Substitutions in an antibody against a Cryptosporidium TPR repeat protein

The target is a TPR repeat protein from Cryptosporidium, possibly a single domain of it: MPDKDKEIKVLKMQLDSNLSIAYLKLQDYPNAIHYANKALEYESNNLKALHHKCIALFELSEYKQCVECADIALKVEPNNVVFKKVRYNALLKQKQYISKSKKIVSCTI

The starting antibody Fv, numbered sequentially along each chain: VH: EVQLQQSGPELVKPGASVKMSCKASGYTFTSFSSHWVKQKPGQGLEWIGYINVSNGFKKYNEKFKGKATLTSDKSSSTAYMELSSLTSEDSAVYYCARGGDEWYWGQGTLVTVSA VL: DIVMTQSPATLSVTPGDRVSLSCRASQSVIFDLHWYRQKSHESPRLLIKYRKFLASGIPSRFSGSGSGSDFTLSINSVEPEDVGVYYCQNELFLPLTFGSGTKLEIK

Here is the predicted structure of the unmutated complex.
């Protein structure tokens, strides 16, 4: 039934979001991103999941992706100071990395 | 209609590498992760890993780290898997699958490693 | 890694029989358990998602039940086209894992 499909999707989104923050607290950033992405499959503008993903990406030094993630959140809530701050910090780190590097390197994890 | 068209069968020698493709159609490629699964002849299914094709994020089964490399090309809606340092244990059918709420599978690519 | 144990390994039945296939996870997968059927020389096809919901286009003779670590796939009246190998899948924790399969045969 359609209503049960919606209920399961909501419960699944909540479960994946909770797993994301649990893995953040364990400092397991790759798994935190995995579950944040799963939650975002159900609700692409979920601010909690986007925040968990931004934190994990920043800690993995994936600053370009962190900025992209924050930009998605700021489209939903343009005045959100948390995402403005994380975006600014990631841009600053991205500039530092660009100025230090003279070689082209794949940043694949 | 969701379709995943995989590249044709490969006959390769031990120690070589092979790169296979999985071309997606019938859905927005960047909205779903692409998964890869191994099946040895007459045996069960073994998950290799996935790639989030929108941002390149990957997770591998530890068993396949160093063996498999997952990539994608957004412009052609194609996911790729490269297998390196092939041995007879790598002889199998390799499936790609679109993740999400319901998985959809490609037809498989047969890899045969023969001395 | 979560080990998915399926039983029986082989099930031989007569068309019209009601059958049940078992899948047990070594750790709870809560409700992130899916069932697939693989016919000879074909790719797997999703039958049941999240332990109990029919996938698109799957006949109502298929049903699923269970939660946590113990799950059952039921076919209330087996048809000849149901021959194949049935797999359960853990999708909750990485690495994703599949059961060893139950081969369904017609006598």
């Amino acid at each position: 039934m359609p209503d049960k499909d919606k209920e399961i999707k909501v419960l699944k989104m909540q479960l994946d979001s909770n797993l994301s923050i649990a893995y953040l607290k364990l400092q397991d950033y790759p798994n935190a991103i995995h579950y944040a992405n799963k939650a975002l499959e159900y609700e692409s503008n979920n601010l909690k999941a986007l925040h968990h993903k931004c934190i994990a990406l920043f800690e993995l030094s994936e600053y370009k992706q962190c900025v992209e993630c924050a930009d998605i959140a700021l489209k939903v809530e343009p005045n959100n100071v948390v995402f403005k701050k994380v975006r600014y910090n990631a841009l600053l780190k991205q500039k530092q990395y660009i100025s230090k590097s003279k070689k082209i390197v794949s940043c694949t994890i | 209609e969701v379709q995943l068209q995989q590249s044709g069968p490969e006959l390769v020698k031990p120690g070589a590498s092979v790169k296979m493709s999985c071309k997606a159609s019938g859905y927005t490629f960047t909205s779903f992760s692409s998964h890869w699964v191994k099946q040895k002849p007459g045996q069960g299914l073994e998950w290799i890993g996935y790639i989030n094709v929108s941002n390149g994020f990957k997770k591998y089964n530890e068993k396949f780290k160093g063996k498999a490399t997952l990539t994608s090309d957004k412009s052609s809606s194609t996911a790729y898997m490269e297998l390196s340092s092939l041995t007879s244990e790598d002889s199998a059918v390799y499936y790609c699958a679109r993740g999400g709420d319901e998985w959809y599978w490609g037809q498989g690519t047969l890899v045969t490693v023969s001395a | 890694d979560i080990v998915m144990t399926q039983s029986p390994a082989t099930l031989s039945v007569t068309p019209g029989d009601r059958v049940s296939l078992s899948c047990r996870a070594s750790q709870s997968v809560i409700f992130d358990l899916h069932w697939y059927r693989q016919k000879s020389h074909e790719s797997p096809r999703l039958l049941i998602k999240y332990r109990k919901f029919l996938a698109s286009g799957i006949p109502s003779r298929f049903s699923g039940s269970g939660s946590g670590s113990d799950f059952t796939l039921s076919i209330n009246s087996v048809e000849p086209e149901d021959v194949g190998v049935y797999y359960c899948q853990n999708e909750l924790f990485l690495p994703l894992t599949f059961g060893s399969g139950t081969k369904l045969e017609i006598k």

All structures and effects on binding here are computed rather than measured, so they may be mistaken.

Problem: What does light E91W do in CDR-L3?

Solution: It is predicted to destabilize the complex severely. Light Glu91 forms a salt bridge with target Lys38, which a bulky, neutral tryptophan cannot replace. The variant has no reliable binding pose, so its contacts are unknown.

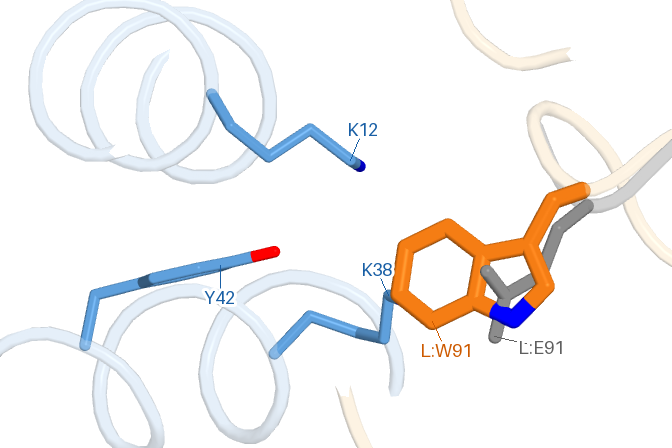
Light E91W overlaid on the earlier pose near target Lys12, Lys38 and Tyr42, with the old side chain gray, the new one orange and target residues blue. The close-ups each come from a single predicted structure, whose polar contacts are dashed; the text goes by what most predictions agree on, which may be fewer bonds.

Problem: How does light F93P fare in the same loop?

Solution: The substitution is predicted to be very damaging, leaving the antibody's placement uncertain. Light Phe93 only grazes target Leu19, Tyr23 and Tyr35, so contacts explain little. Proline may distort the loop.

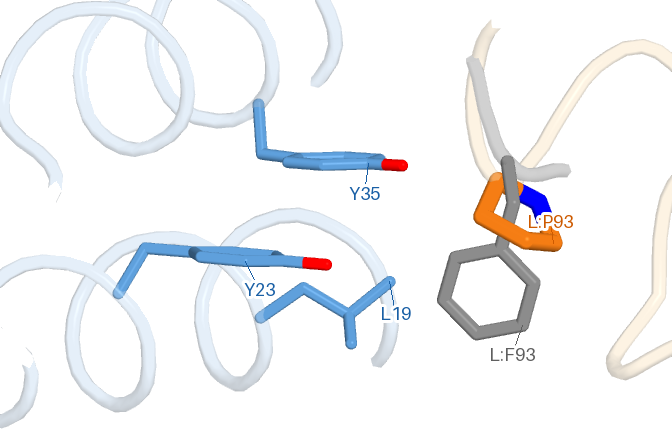
Light F93P overlaid on the earlier pose, with target Leu19, Tyr23 and Tyr35.

Problem: What follows from heavy N55Y in CDR-H2?

Solution: Strong destabilization is predicted, and no dependable pose emerges. Heavy Asn55 lies just within reach of target Lys53 and Gln65, where an aromatic ring may be too large.

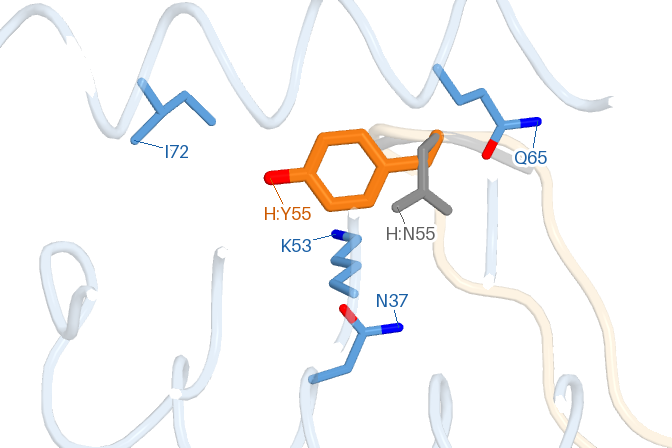
Heavy N55Y overlaid on the earlier pose, with target Asn37, Lys53, Gln65 and Ile72.

Problem: What about light F93T?

Solution: Threonine, like proline, is predicted to be very damaging, with no trustworthy pose. Since both replacements fare badly, light Phe93 may support the loop's shape beyond its faint contact with the target.

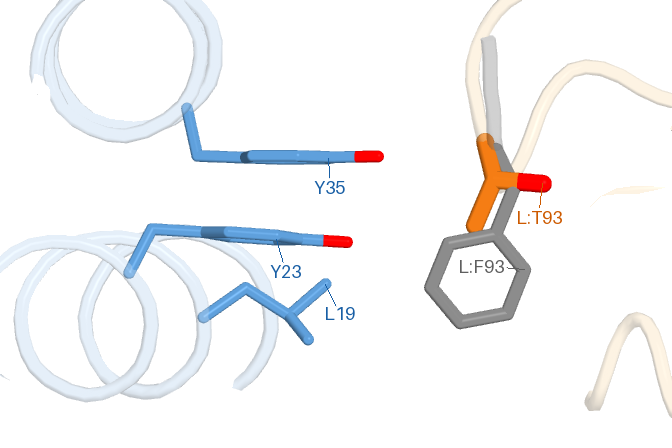
Light F93T overlaid on the earlier pose, with target Leu19, Tyr23 and Tyr35.

Problem: What happens when light E91D shortens the acidic side chain?

Solution: The complex is predicted to be greatly destabilized, and its arrangement is doubtful. Aspartate keeps the charge, which suggests that the salt bridge to target Lys38 also needs glutamate's reach.

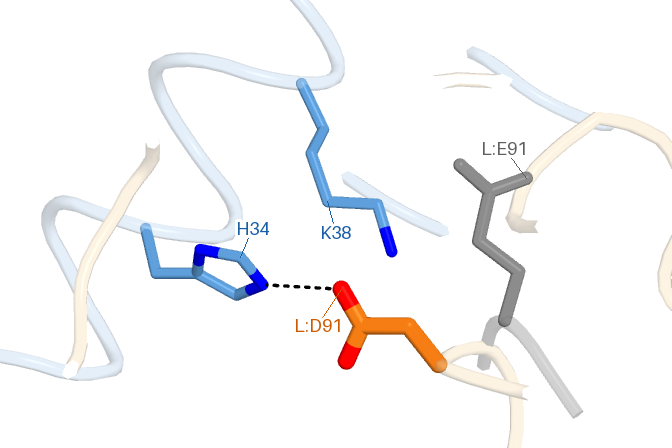
Light E91D with target His34 and Lys38.

Problem: How does CDR-L1 respond to light F31R?

Solution: Arginine is predicted to be highly damaging. Light Phe31 rests against target Leu11 and Lys12, whereas the variant cannot be placed reliably. A positive charge probably suits neither the leucine nor the lysine.

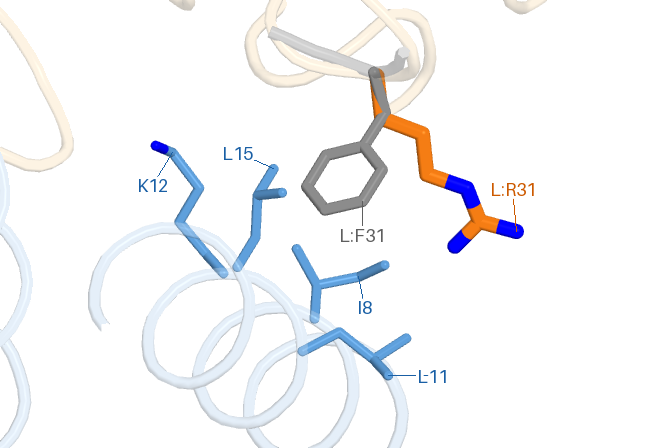
Light F31R overlaid on the earlier pose, with target Ile8, Leu11, Lys12 and Leu15.

Problem: What is the effect of light Y50M in CDR-L2?

Solution: It is predicted to destabilize the complex. Methionine keeps tyrosine's packing against target Ile8 and Lys12 but loses the hydrogen bond to target Tyr42. Heavy Asp101 gains contact with target Lys9, and light Lys49 a salt bridge to target Asp5, apparently without making up the loss.

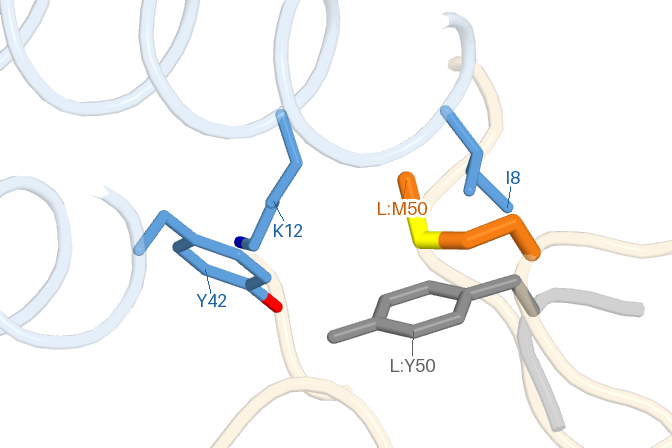
Light Y50M with target Ile8, Lys12 and Tyr42.

Problem: What does heavy K58H do in CDR-H2?

Solution: It is predicted to be tolerated, with no clear gain. Neither side chain makes lasting contact with the target. A hydrogen bond appears between heavy Asp101 and target Tyr42, but the substitution is not kept.

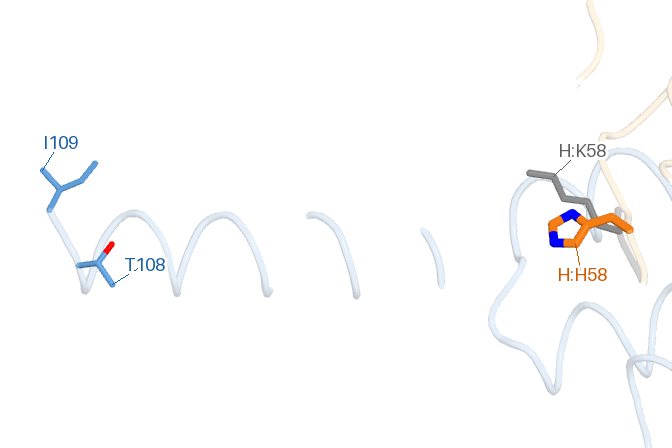
Heavy K58H with target Thr108 and Ile109.

Problem: And heavy K58R?

Solution: The predicted effect is neutral. Arginine, like lysine, has no steady target partner here. Although light Lys49 gains a salt bridge to target Asp5, the starting antibody remains the best design so far.

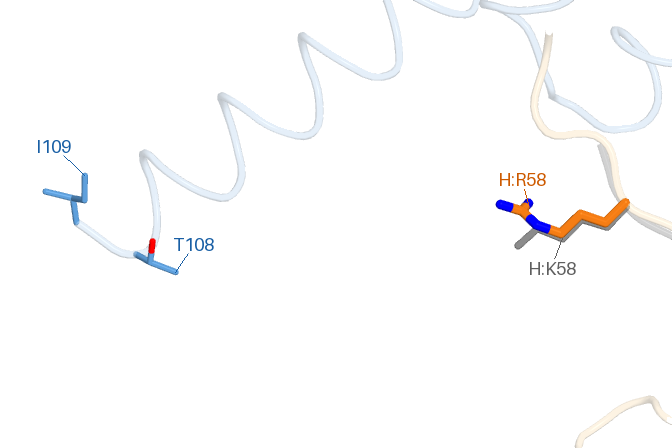
Heavy K58R with target Thr108 and Ile109.

Problem: What happens when light D32N removes a charge from CDR-L1?

Solution: This is predicted to destabilize the complex sharply, leaving no convincing pose. Light Asp32 lies against target Lys12 and forms a salt bridge with it. That attraction seems to outweigh any repulsion from nearby target Asp16.

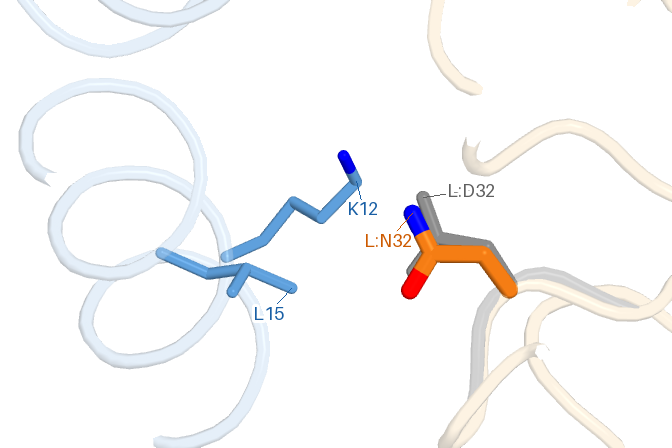
Light D32N overlaid on the earlier pose, with target Lys12 and Leu15.

Problem: How does heavy S33H fare in CDR-H1?

Solution: Histidine is predicted to be very damaging, and its contacts cannot be established. Heavy Ser33 only brushes target Glu41, so the cause is unclear, though there may be no room for a ring.

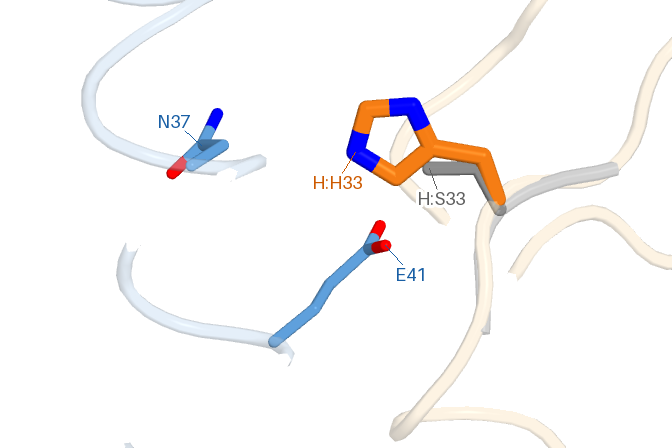
Heavy S33H overlaid on the earlier pose, with target Asn37 and Glu41.

Problem: What does heavy D101F do in CDR-H3?

Solution: It is predicted to stabilize the complex and is carried forward. Heavy Asp101 hardly reaches target Tyr42, while phenylalanine nestles against target Asp5, Ile8, Lys9 and Tyr42, probably burying more nonpolar surface. Heavy Ser33 also gains a hydrogen bond to target Glu41, and heavy Phe57 meets target His34. One possible cost is that heavy Glu102 now sits near the like charge of target Asp5.

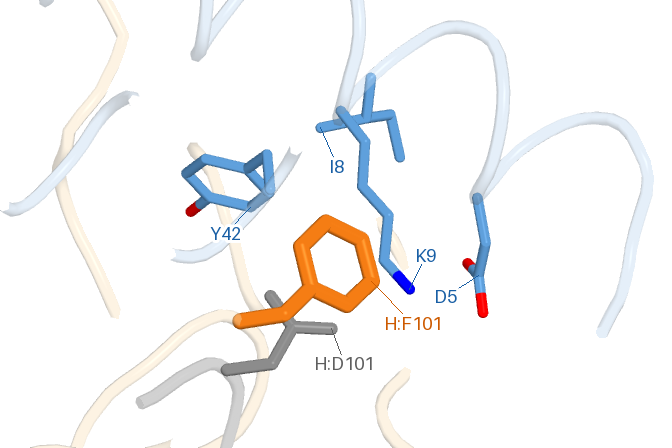
Heavy D101F with target Asp5, Ile8, Lys9 and Tyr42.

Problem: On this background, what follows from light F53S in CDR-L2?

Solution: Serine is predicted to be advantageous and joins the best design so far. The phenylalanine's packing against target Lys4 and Ile8 gives way to a hydrogen bond with target Asp5. A small polar group may suit this charged stretch of helix better than a ring.

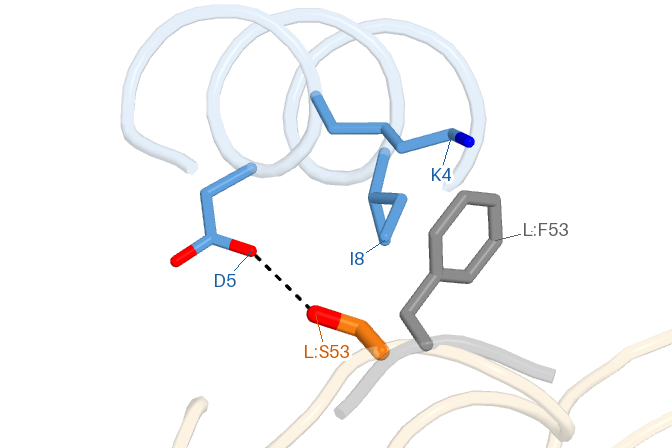
Light F53S with target Lys4, Asp5 and Ile8.

Problem: What about light K49L in the framework?

Solution: Leucine is predicted to be damaging and is not kept. In the best design so far, light Lys49 forms a salt bridge with target Asp5, whereas leucine makes no steady contact. The hydrogen bond from light Ser53 to that aspartate also disappears. Heavy Glu102 is no longer close to it, but that relief seems insufficient.

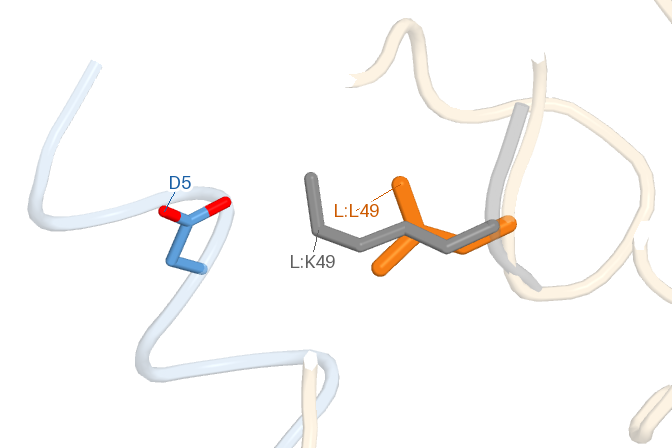
Light K49L with target Asp5.

Problem: What happens when heavy N55D adds a charge to CDR-H2?

Solution: The substitution is predicted to stabilize the complex and is retained. Going into this round, heavy Asn55 only skims target Asn37 and Lys53. Aspartate forms a hydrogen bond with the former and a salt bridge with the latter. Unlike tyrosine, it offers a complementary charge without extra bulk, which probably explains the difference.

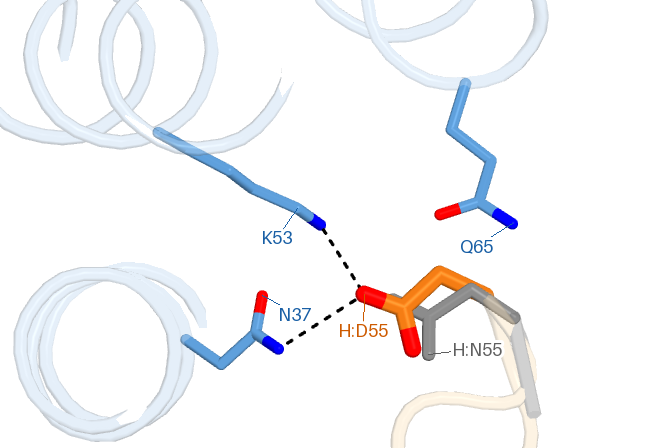
Heavy N55D with target Asn37, Lys53 and Gln65.

Problem: How does light L94Q fare in CDR-L3?

Solution: Glutamine is predicted to destabilize the complex, so leucine stays. Both lie against target His34, and glutamine adds a hydrogen bond to it. Heavy Lys59 also gains a hydrogen bond to target Asn31, and light Glu91 a backbone hydrogen bond with target Lys38. These gains do not explain the outcome; burying a polar amide may cost more than they return.

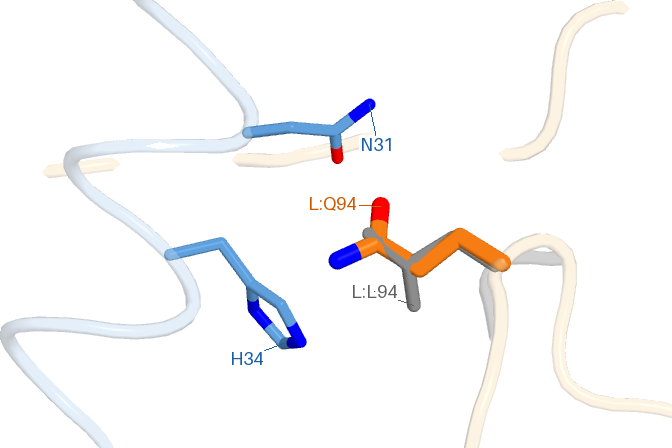
Light L94Q with target Asn31 and His34.

The best design overall carries heavy N55D + heavy D101F + light F53S and is predicted to form a far more stable complex than the starting antibody, with a confidently modelled interface: VH: EVQLQQSGPELVKPGASVKMSCKASGYTFTSFSSHWVKQKPGQGLEWIGYINVSDGFKKYNEKFKGKATLTSDKSSSTAYMELSSLTSEDSAVYYCARGGFEWYWGQGTLVTVSA VL: DIVMTQSPATLSVTPGDRVSLSCRASQSVIFDLHWYRQKSHESPRLLIKYRKSLASGIPSRFSGSGSGSDFTLSINSVEPEDVGVYYCQNELFLPLTFGSGTKLEIK

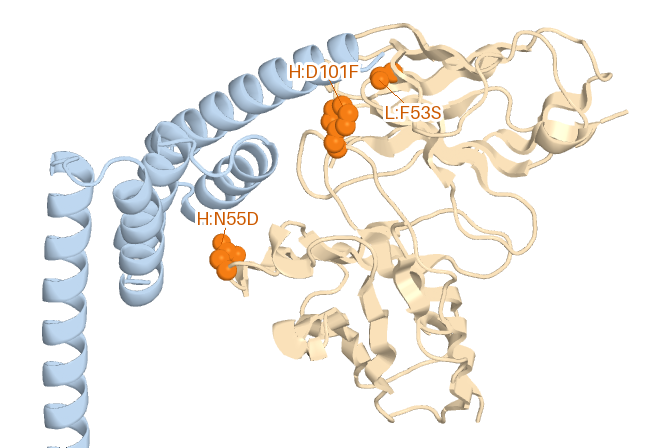
The final complex, with the target pale blue, the antibody pale orange and the side chains changed from the start shown as orange spheres.

On this helical surface, the predictions favor well-placed opposite charges: light Asp32 for target Lys12, light Glu91 for target Lys38, heavy Asp55 for target Lys53, and light Lys49 for target Asp5, which also takes a hydrogen bond from the small, polar light Ser53.

They also favor aromatic and nonpolar packing. Heavy Phe101 and light Tyr50 engage target Ile8 and Tyr42, and light Ile30 and Phe31 cover the area around target Leu15. Heavy Tyr50, heavy Phe57 and light Leu94 gather around target His34.

Heavy position 58 accepts histidine or arginine without gain. The predictions argue against shortening light Glu91, removing the salt-bridging charges, replacing light Tyr50 with methionine, or putting charged or polar groups at light positions 31 and 94. They also disfavor rings at heavy positions 33 and 55 and the loss of light Phe93, so a residue with little target contact is not necessarily free to change.